# Swapping residues in an antibody Fv against a RelE/ParE family toxin

The target is a bacterial RelE/ParE family toxin from a type II toxin-antitoxin system: MARQQIQITLGVRFFRTARGNEPVREWLNALGQIERRVIGEEIKTVQLGWPLGMPLVRKMSADLWEIRVMMPRRSARVLFTIVGDTMVLLHAFFKQSQTTPSDDLDVSVARLKALKRAI

The starting Fv is: VH: EVQLVESGGGLVKPGGSLRLSCAASGFTDDGFLEHWVRQAPGKGLEWVSSIFSDDGETYYADSVKGRFTISRDNSGNSLFLQMNSLRVEDTAVYYCARSVYVRNRNGNLSLKINWGQGTLVTVSS VL: QSVLTQTPSASGTPGQRVTISCSGSRSNIGGDFVYWFQQFPGAAPQLLIYRDNKRPSGVPARFSGSKSDTSASLAISGLRSEDEAHYYCAAWDGSGSSLVFGGGTKVTVL

The site has two main parts: a largely nonpolar loop from P51 to L56, and a basic cluster of R58, R68, R77 and K95. At the start, aromatic residues from both antibody chains rest on the loop, while acidic residues in CDR-H2 meet the cluster.

Binder residues are marked VH or VL and numbered sequentially along each chain; unmarked residues belong to the target. Each variant is built on the baseline, the best design so far. All structures and binding effects here are computed, and none has been tested experimentally.

## 1. VH T28->S

VH T28, in CDR-H1, has no consistent contact with the target. Predicted binding after the swap is about the same. Serine makes no lasting contact either, so the missing methyl group probably matters little. The baseline keeps threonine.

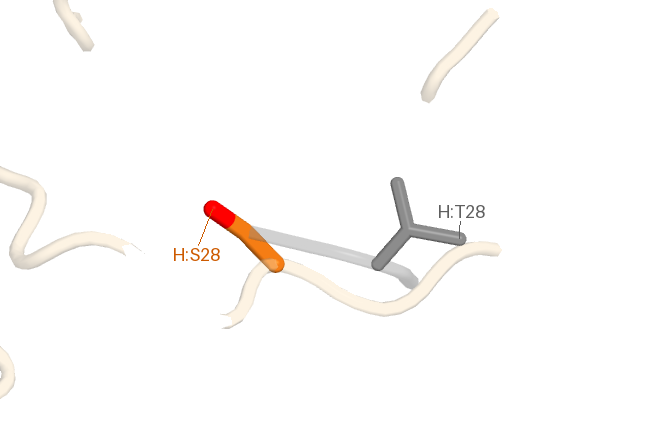
VH T28->S, with the old side chain gray and the new one orange; target residues, blue in close-ups, are too distant to appear here. Throughout, dashed lines are the polar contacts of just the one model drawn; the discussion ignores those that don't recur across predictions.

## 2. VL S97->E

VL S97, in CDR-L3, does not engage the target. Applied to this binder, the swap is predicted to be neutral for binding. Glutamate only grazes R58, apparently too loosely to profit from the opposite charge, and is not kept.

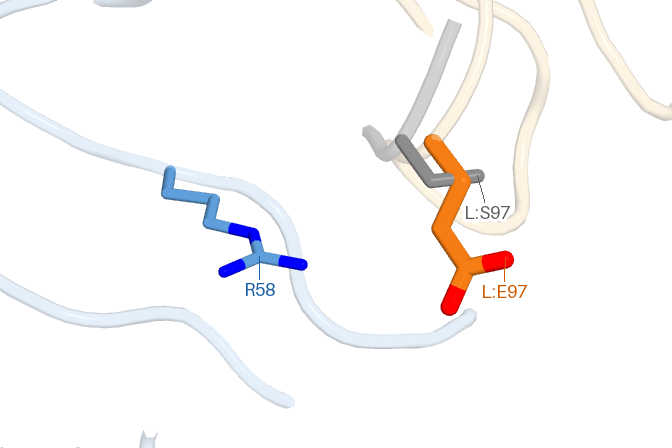
VL S97->E beside target R58.

## 3. VH F52->L

VH F52, in CDR-H2, lies against M54, P55 and R68, where the nonpolar loop meets the basic cluster. With leucine, modelled binding comes out far weaker than for the baseline.

No reliable bound arrangement emerges, so there are no new contacts to read. A reasonable inference is that the broad, flat ring fills this junction in a way leucine cannot. Phenylalanine stays.

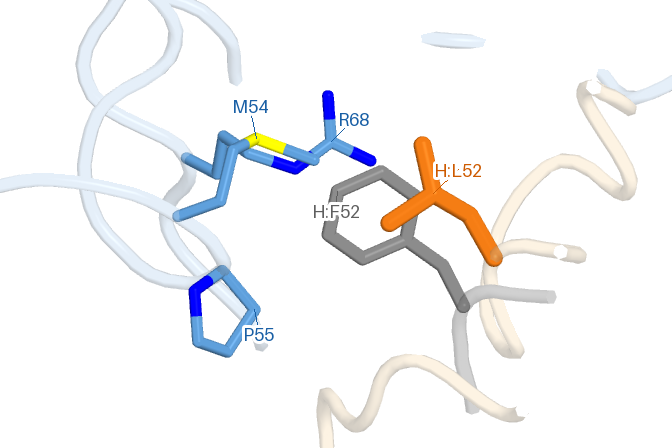
VH F52->L with target M54, P55 and R68.

## 4. VH N108->E / VL G31->R

VH N108, in CDR-H3, has no regular partner, while VL G31, in CDR-L1, hydrogen-bonds to K59 through its own backbone. Given both swaps, the binder is expected to bind better, and this variant becomes the baseline.

VH E108 just brushes Q7, and VL R31 keeps the backbone bond. These contacts do not explain the gain, and neither swap can take the credit alone.

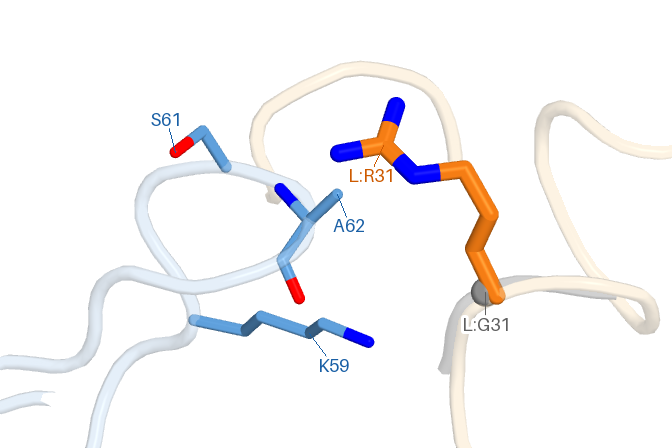
VL G31->R near target K59, S61 and A62.

## 5. VL W92->V

VL W92, in CDR-L3, rests against M54. Following the swap, the binder is predicted to bind more weakly. Valine loses the contact, probably because it is too short to cover the methionine as the large indole ring does. Tryptophan is retained.

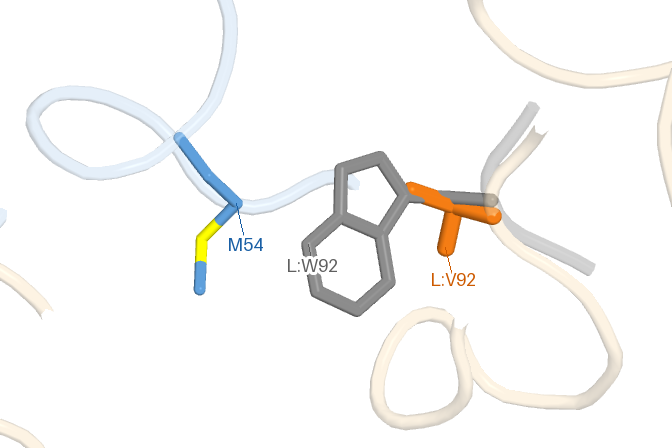
VL W92->V with target M54.

## 6. VH E108->G / VL R31->G

VH E108 lightly touches Q7, and the backbone of VL R31 bonds to K59. Computed binding after these swaps is weaker, so the baseline stands.

VH G108 has no stable contact, the K59 bond survives, and VH L33 loses its packing against M54. Two glycines may loosen the loops, or the charged side chains may contribute indirectly. Because both positions change together again, their effects remain inseparable.

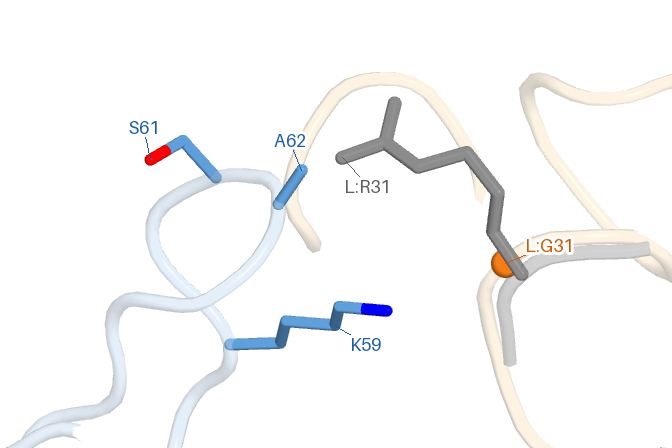
VL R31->G near target K59, S61 and A62.

## 7. VH G56->A

VH G56 sits among the acidic residues of CDR-H2 and skims Q98. Alanine here is predicted to be beneficial for binding and joins the baseline.

VH A56 packs against S97, and may also stiffen the loop. Either could explain the gain, though the other changes look unfavorable: VH F52 leaves M54, the salt bridges from VH D54 to R68 and VH D55 to R77 disappear, and VH E57 approaches the like-charged E66.

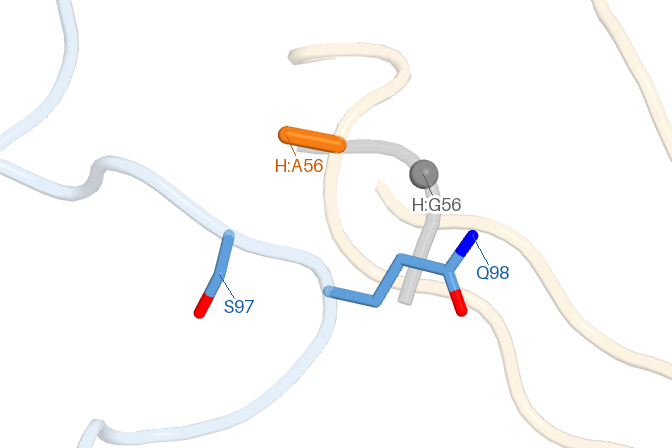
VH G56->A beside target S97 and Q98.

## 8. VH L109->I

VH L109, in CDR-H3, leans on the helix residue T45 and the loop residue L52. With isoleucine, predicted binding comes out far weaker than for the baseline, so leucine stays.

Isoleucine touches the same two residues. Elsewhere, VH F52 regains M54, but VH E57 loses a salt bridge to R77 and VL S95 a hydrogen bond to R58. The altered shape may shift how the Fv sits, although the local contacts do not explain so large a drop.

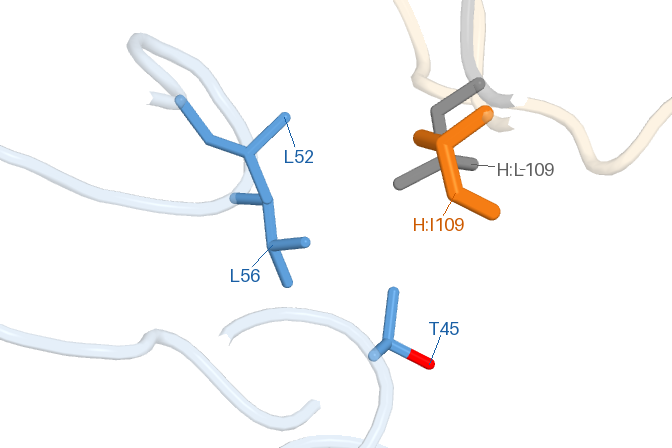
VH L109->I with target T45, L52 and L56.

## 9. VH V100->I

VH V100, in CDR-H3, makes only glancing contact with P55. Given isoleucine, the binder is expected to bind worse, and the swap is dropped.

The extra carbon brings no firmer contact with P55. VH F52 picks up M54 and VH A56 picks up K95, so the contacts offer no clear reason for the loss.

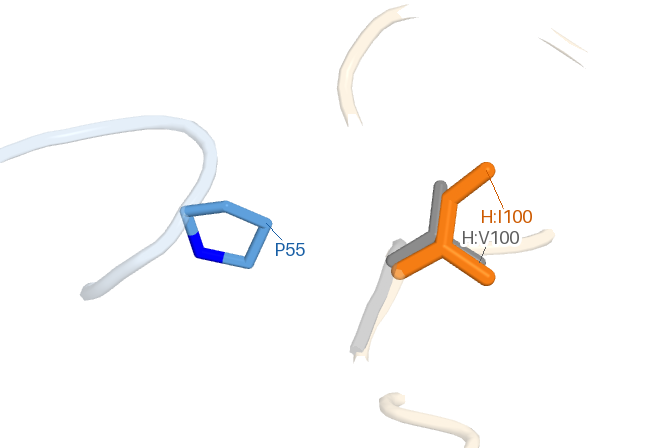
VH V100->I next to target P55.

## 10. VH G31->L

VH G31, in CDR-H1, only just reaches P55 and M70. Following the swap, the binder is predicted to bind more strongly, making this the new baseline.

Leucine nestles against P55, L56, R68 and M70, probably filling space that glycine leaves empty. VH F52 recovers M54, VH D54 recovers its R68 salt bridge, and VH E57 moves away from E66. Together these seem to outweigh the lost packing of VH L33 on P55 and VH Y59 on R58.

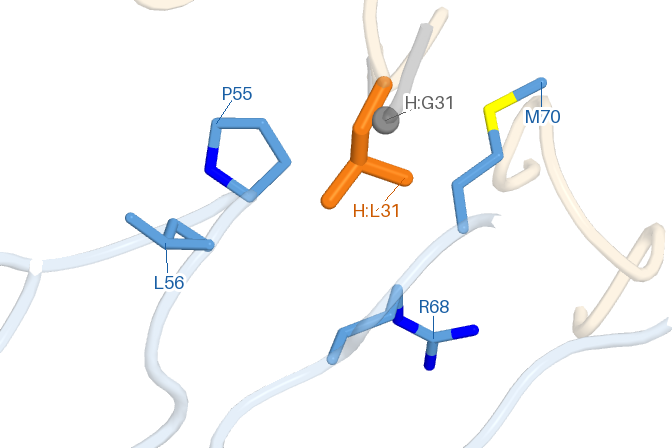
VH G31->L with target P55, L56, R68 and M70.

## 11. VL R31->Q

VL R31 holds K59 by a backbone hydrogen bond. Modelled binding after the swap is essentially unchanged, and the baseline keeps arginine.

Glutamine makes the same bond, while some contacts shuffle elsewhere, including VL S95 moving toward M60. A backbone interaction can tolerate different side chains, so the positive charge appears dispensable here.

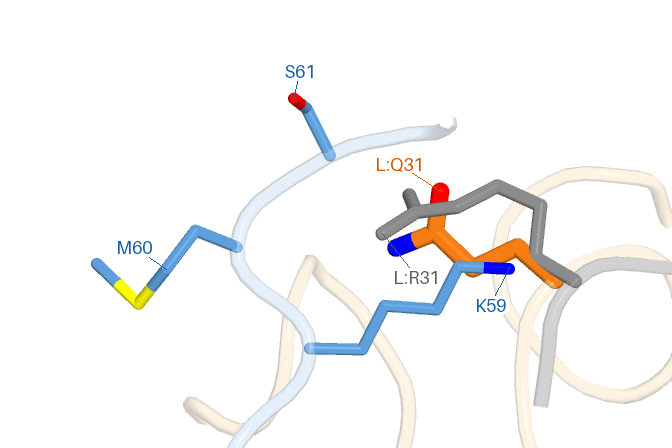
VL R31->Q near target K59, M60 and S61.

## 12. VH F52->L / VH R103->T

VH F52 spans M54, P55 and R68, while VH R103, in CDR-H3, now only grazes T45. Applied together, the swaps are predicted to be detrimental to binding, and neither is kept.

VH L52 reaches R68 alone, and VH T103 has no persistent contact. VH D54 also loses its R68 salt bridge, and VH L31 slips off P55. Losing the ring is a plausible cause given variant 3, though the threonine's share is unknown.

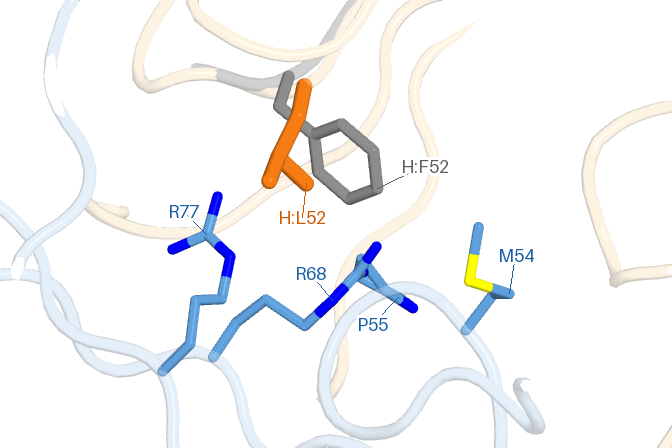
VH F52->L with target M54, P55, R68 and R77.

## 13. VH S99->N

VH S99, in CDR-H3, sits at the very edge of P55. With asparagine, computed binding comes out about equal to the baseline. The contact stays marginal, and the amide seems to find no hydrogen-bond partner on the target. Serine remains.

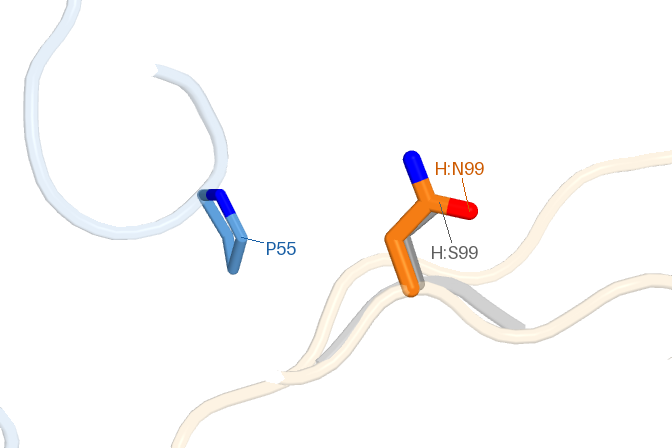
VH S99->N next to target P55.

## 14. VH F52->M / VL S95->D

VH F52 covers M54, P55 and R68, and VL S95, in CDR-L3, hydrogen-bonds to R58 through both backbone and side chain. Given these swaps, the binder is expected to bind worse, so the baseline holds.

VL D95 keeps the backbone bond and forms a salt bridge with R58. However, VH M52 retains only R68, and VH D54 loses its bridge to that arginine. The lost aromatic packing may outweigh the new charge pair, but neither swap is tested alone.

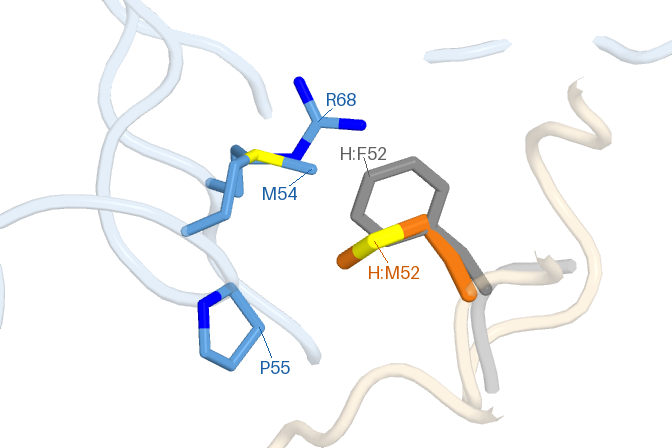
VH F52->M with target M54, P55 and R68.

## 15. VH L109->V

In the current baseline, VH L109 packs against L52 only. Following the swap, the binder is predicted to bind about as strongly as before, and leucine stays.

Valine touches T45, L48, G49 and L52, while contacts elsewhere are both gained and lost. Touching more residues need not mean a better fit. Valine is also beta-branched, so branching alone cannot explain the isoleucine result in variant 8, which had an earlier baseline.

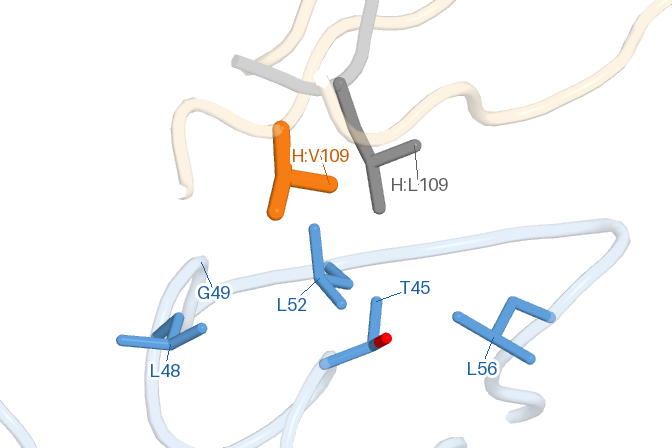
VH L109->V with target T45, L48, G49, L52 and L56.

## 16. VH E57->Y / VH L109->Q

VH E57, in CDR-H2, forms salt bridges with R58, R68, R77 and K95, and VH L109 rests on L52. Predicted binding after these swaps is far weaker, and both are discarded.

VH Y57 merely brushes R58, R68 and K95, while VH Q109 leaves L52 and skims T45. Removing an acid from the middle of the basic cluster is probably costly, but placing a polar amide by the nonpolar loop may contribute too.

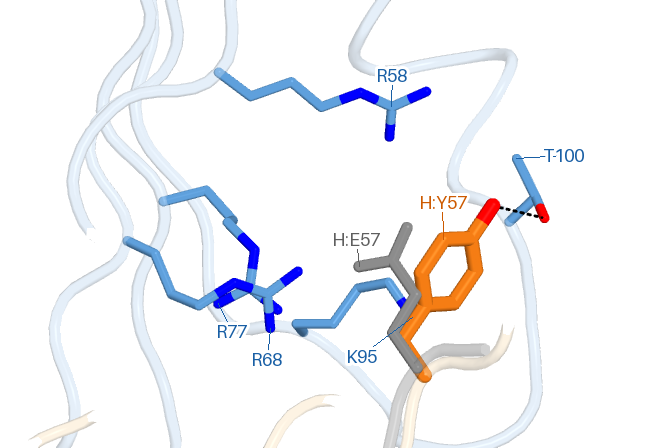
VH E57->Y with target R58, R68, R77, K95 and T100.

## 17. VH F52->R

The ring of VH F52 contacts M54, P55 and R68. Arginine here is predicted to be highly detrimental to binding, and the baseline is unchanged.

The complex cannot be modelled with confidence, so any explanation is tentative. Arginine likely gives up the ring's packing while bringing positive charge close to R68 and its basic neighbors.

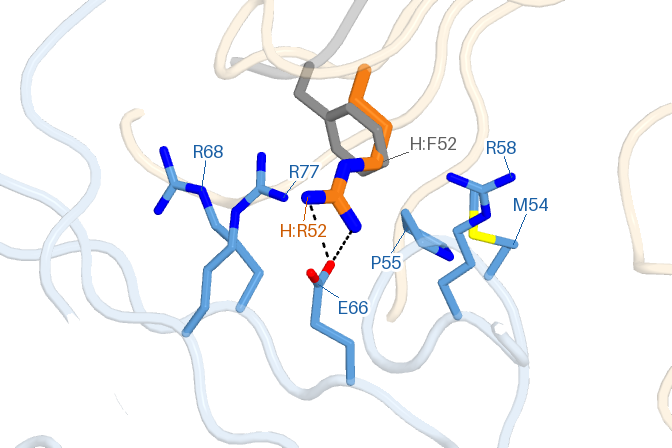
VH F52->R with target M54, P55, R58, E66, R68 and R77.

## The final design and what the target wants

The best design overall is variant 10, carrying VH G31->L / VH G56->A / VH N108->E / VL G31->R: VH: EVQLVESGGGLVKPGGSLRLSCAASGFTDDLFLEHWVRQAPGKGLEWVSSIFSDDAETYYADSVKGRFTISRDNSGNSLFLQMNSLRVEDTAVYYCARSVYVRNRNGELSLKINWGQGTLVTVSS VL: QSVLTQTPSASGTPGQRVTISCSGSRSNIGRDFVYWFQQFPGAAPQLLIYRDNKRPSGVPARFSGSKSDTSASLAISGLRSEDEAHYYCAAWDGSGSSLVFGGGTKVTVL

It is predicted to bind far better than the starting Fv, and its interface is modelled with confidence.

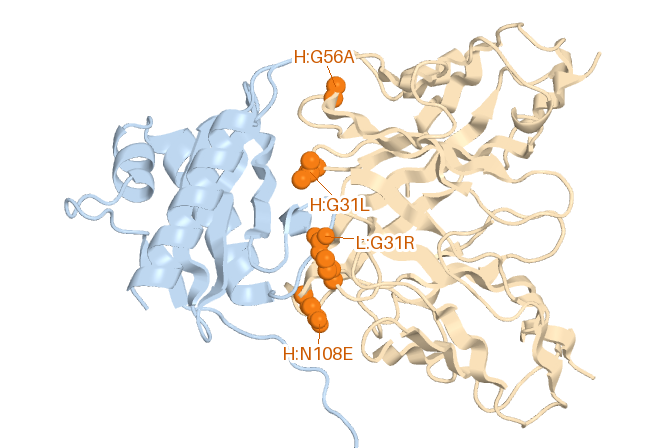
The final complex, with the target pale blue, the binder pale orange and the side chains that differ from the start as orange spheres.

The predictions favor broad nonpolar cover over the target's P51 to L56 loop. That means phenylalanine at VH 52 and tryptophan at VL 92, alongside VH Y101 and VL F33, which contact the loop but are never varied. Leucine at VH 31 extends the cover toward M70. At VH 109, leucine or valine suits L52.

Against the basic cluster, the favored designs keep VH D54, VH D55 and VH E57 for salt bridges, with alanine preferred over glycine at VH 56. VH Y59 and VL S95 add hydrogen bonds to R58. At the rim, VH E108 is favored in combination with arginine or glutamine at VL 31.

The predictions argue against replacing the ring at VH 52, shrinking VL W92 to valine, and putting isoleucine at VH 100 or VH 109. On the evidence of paired swaps only, they also discourage glycine at both VH 108 and VL 31, and removing the acid at VH 57 while making VH 109 polar.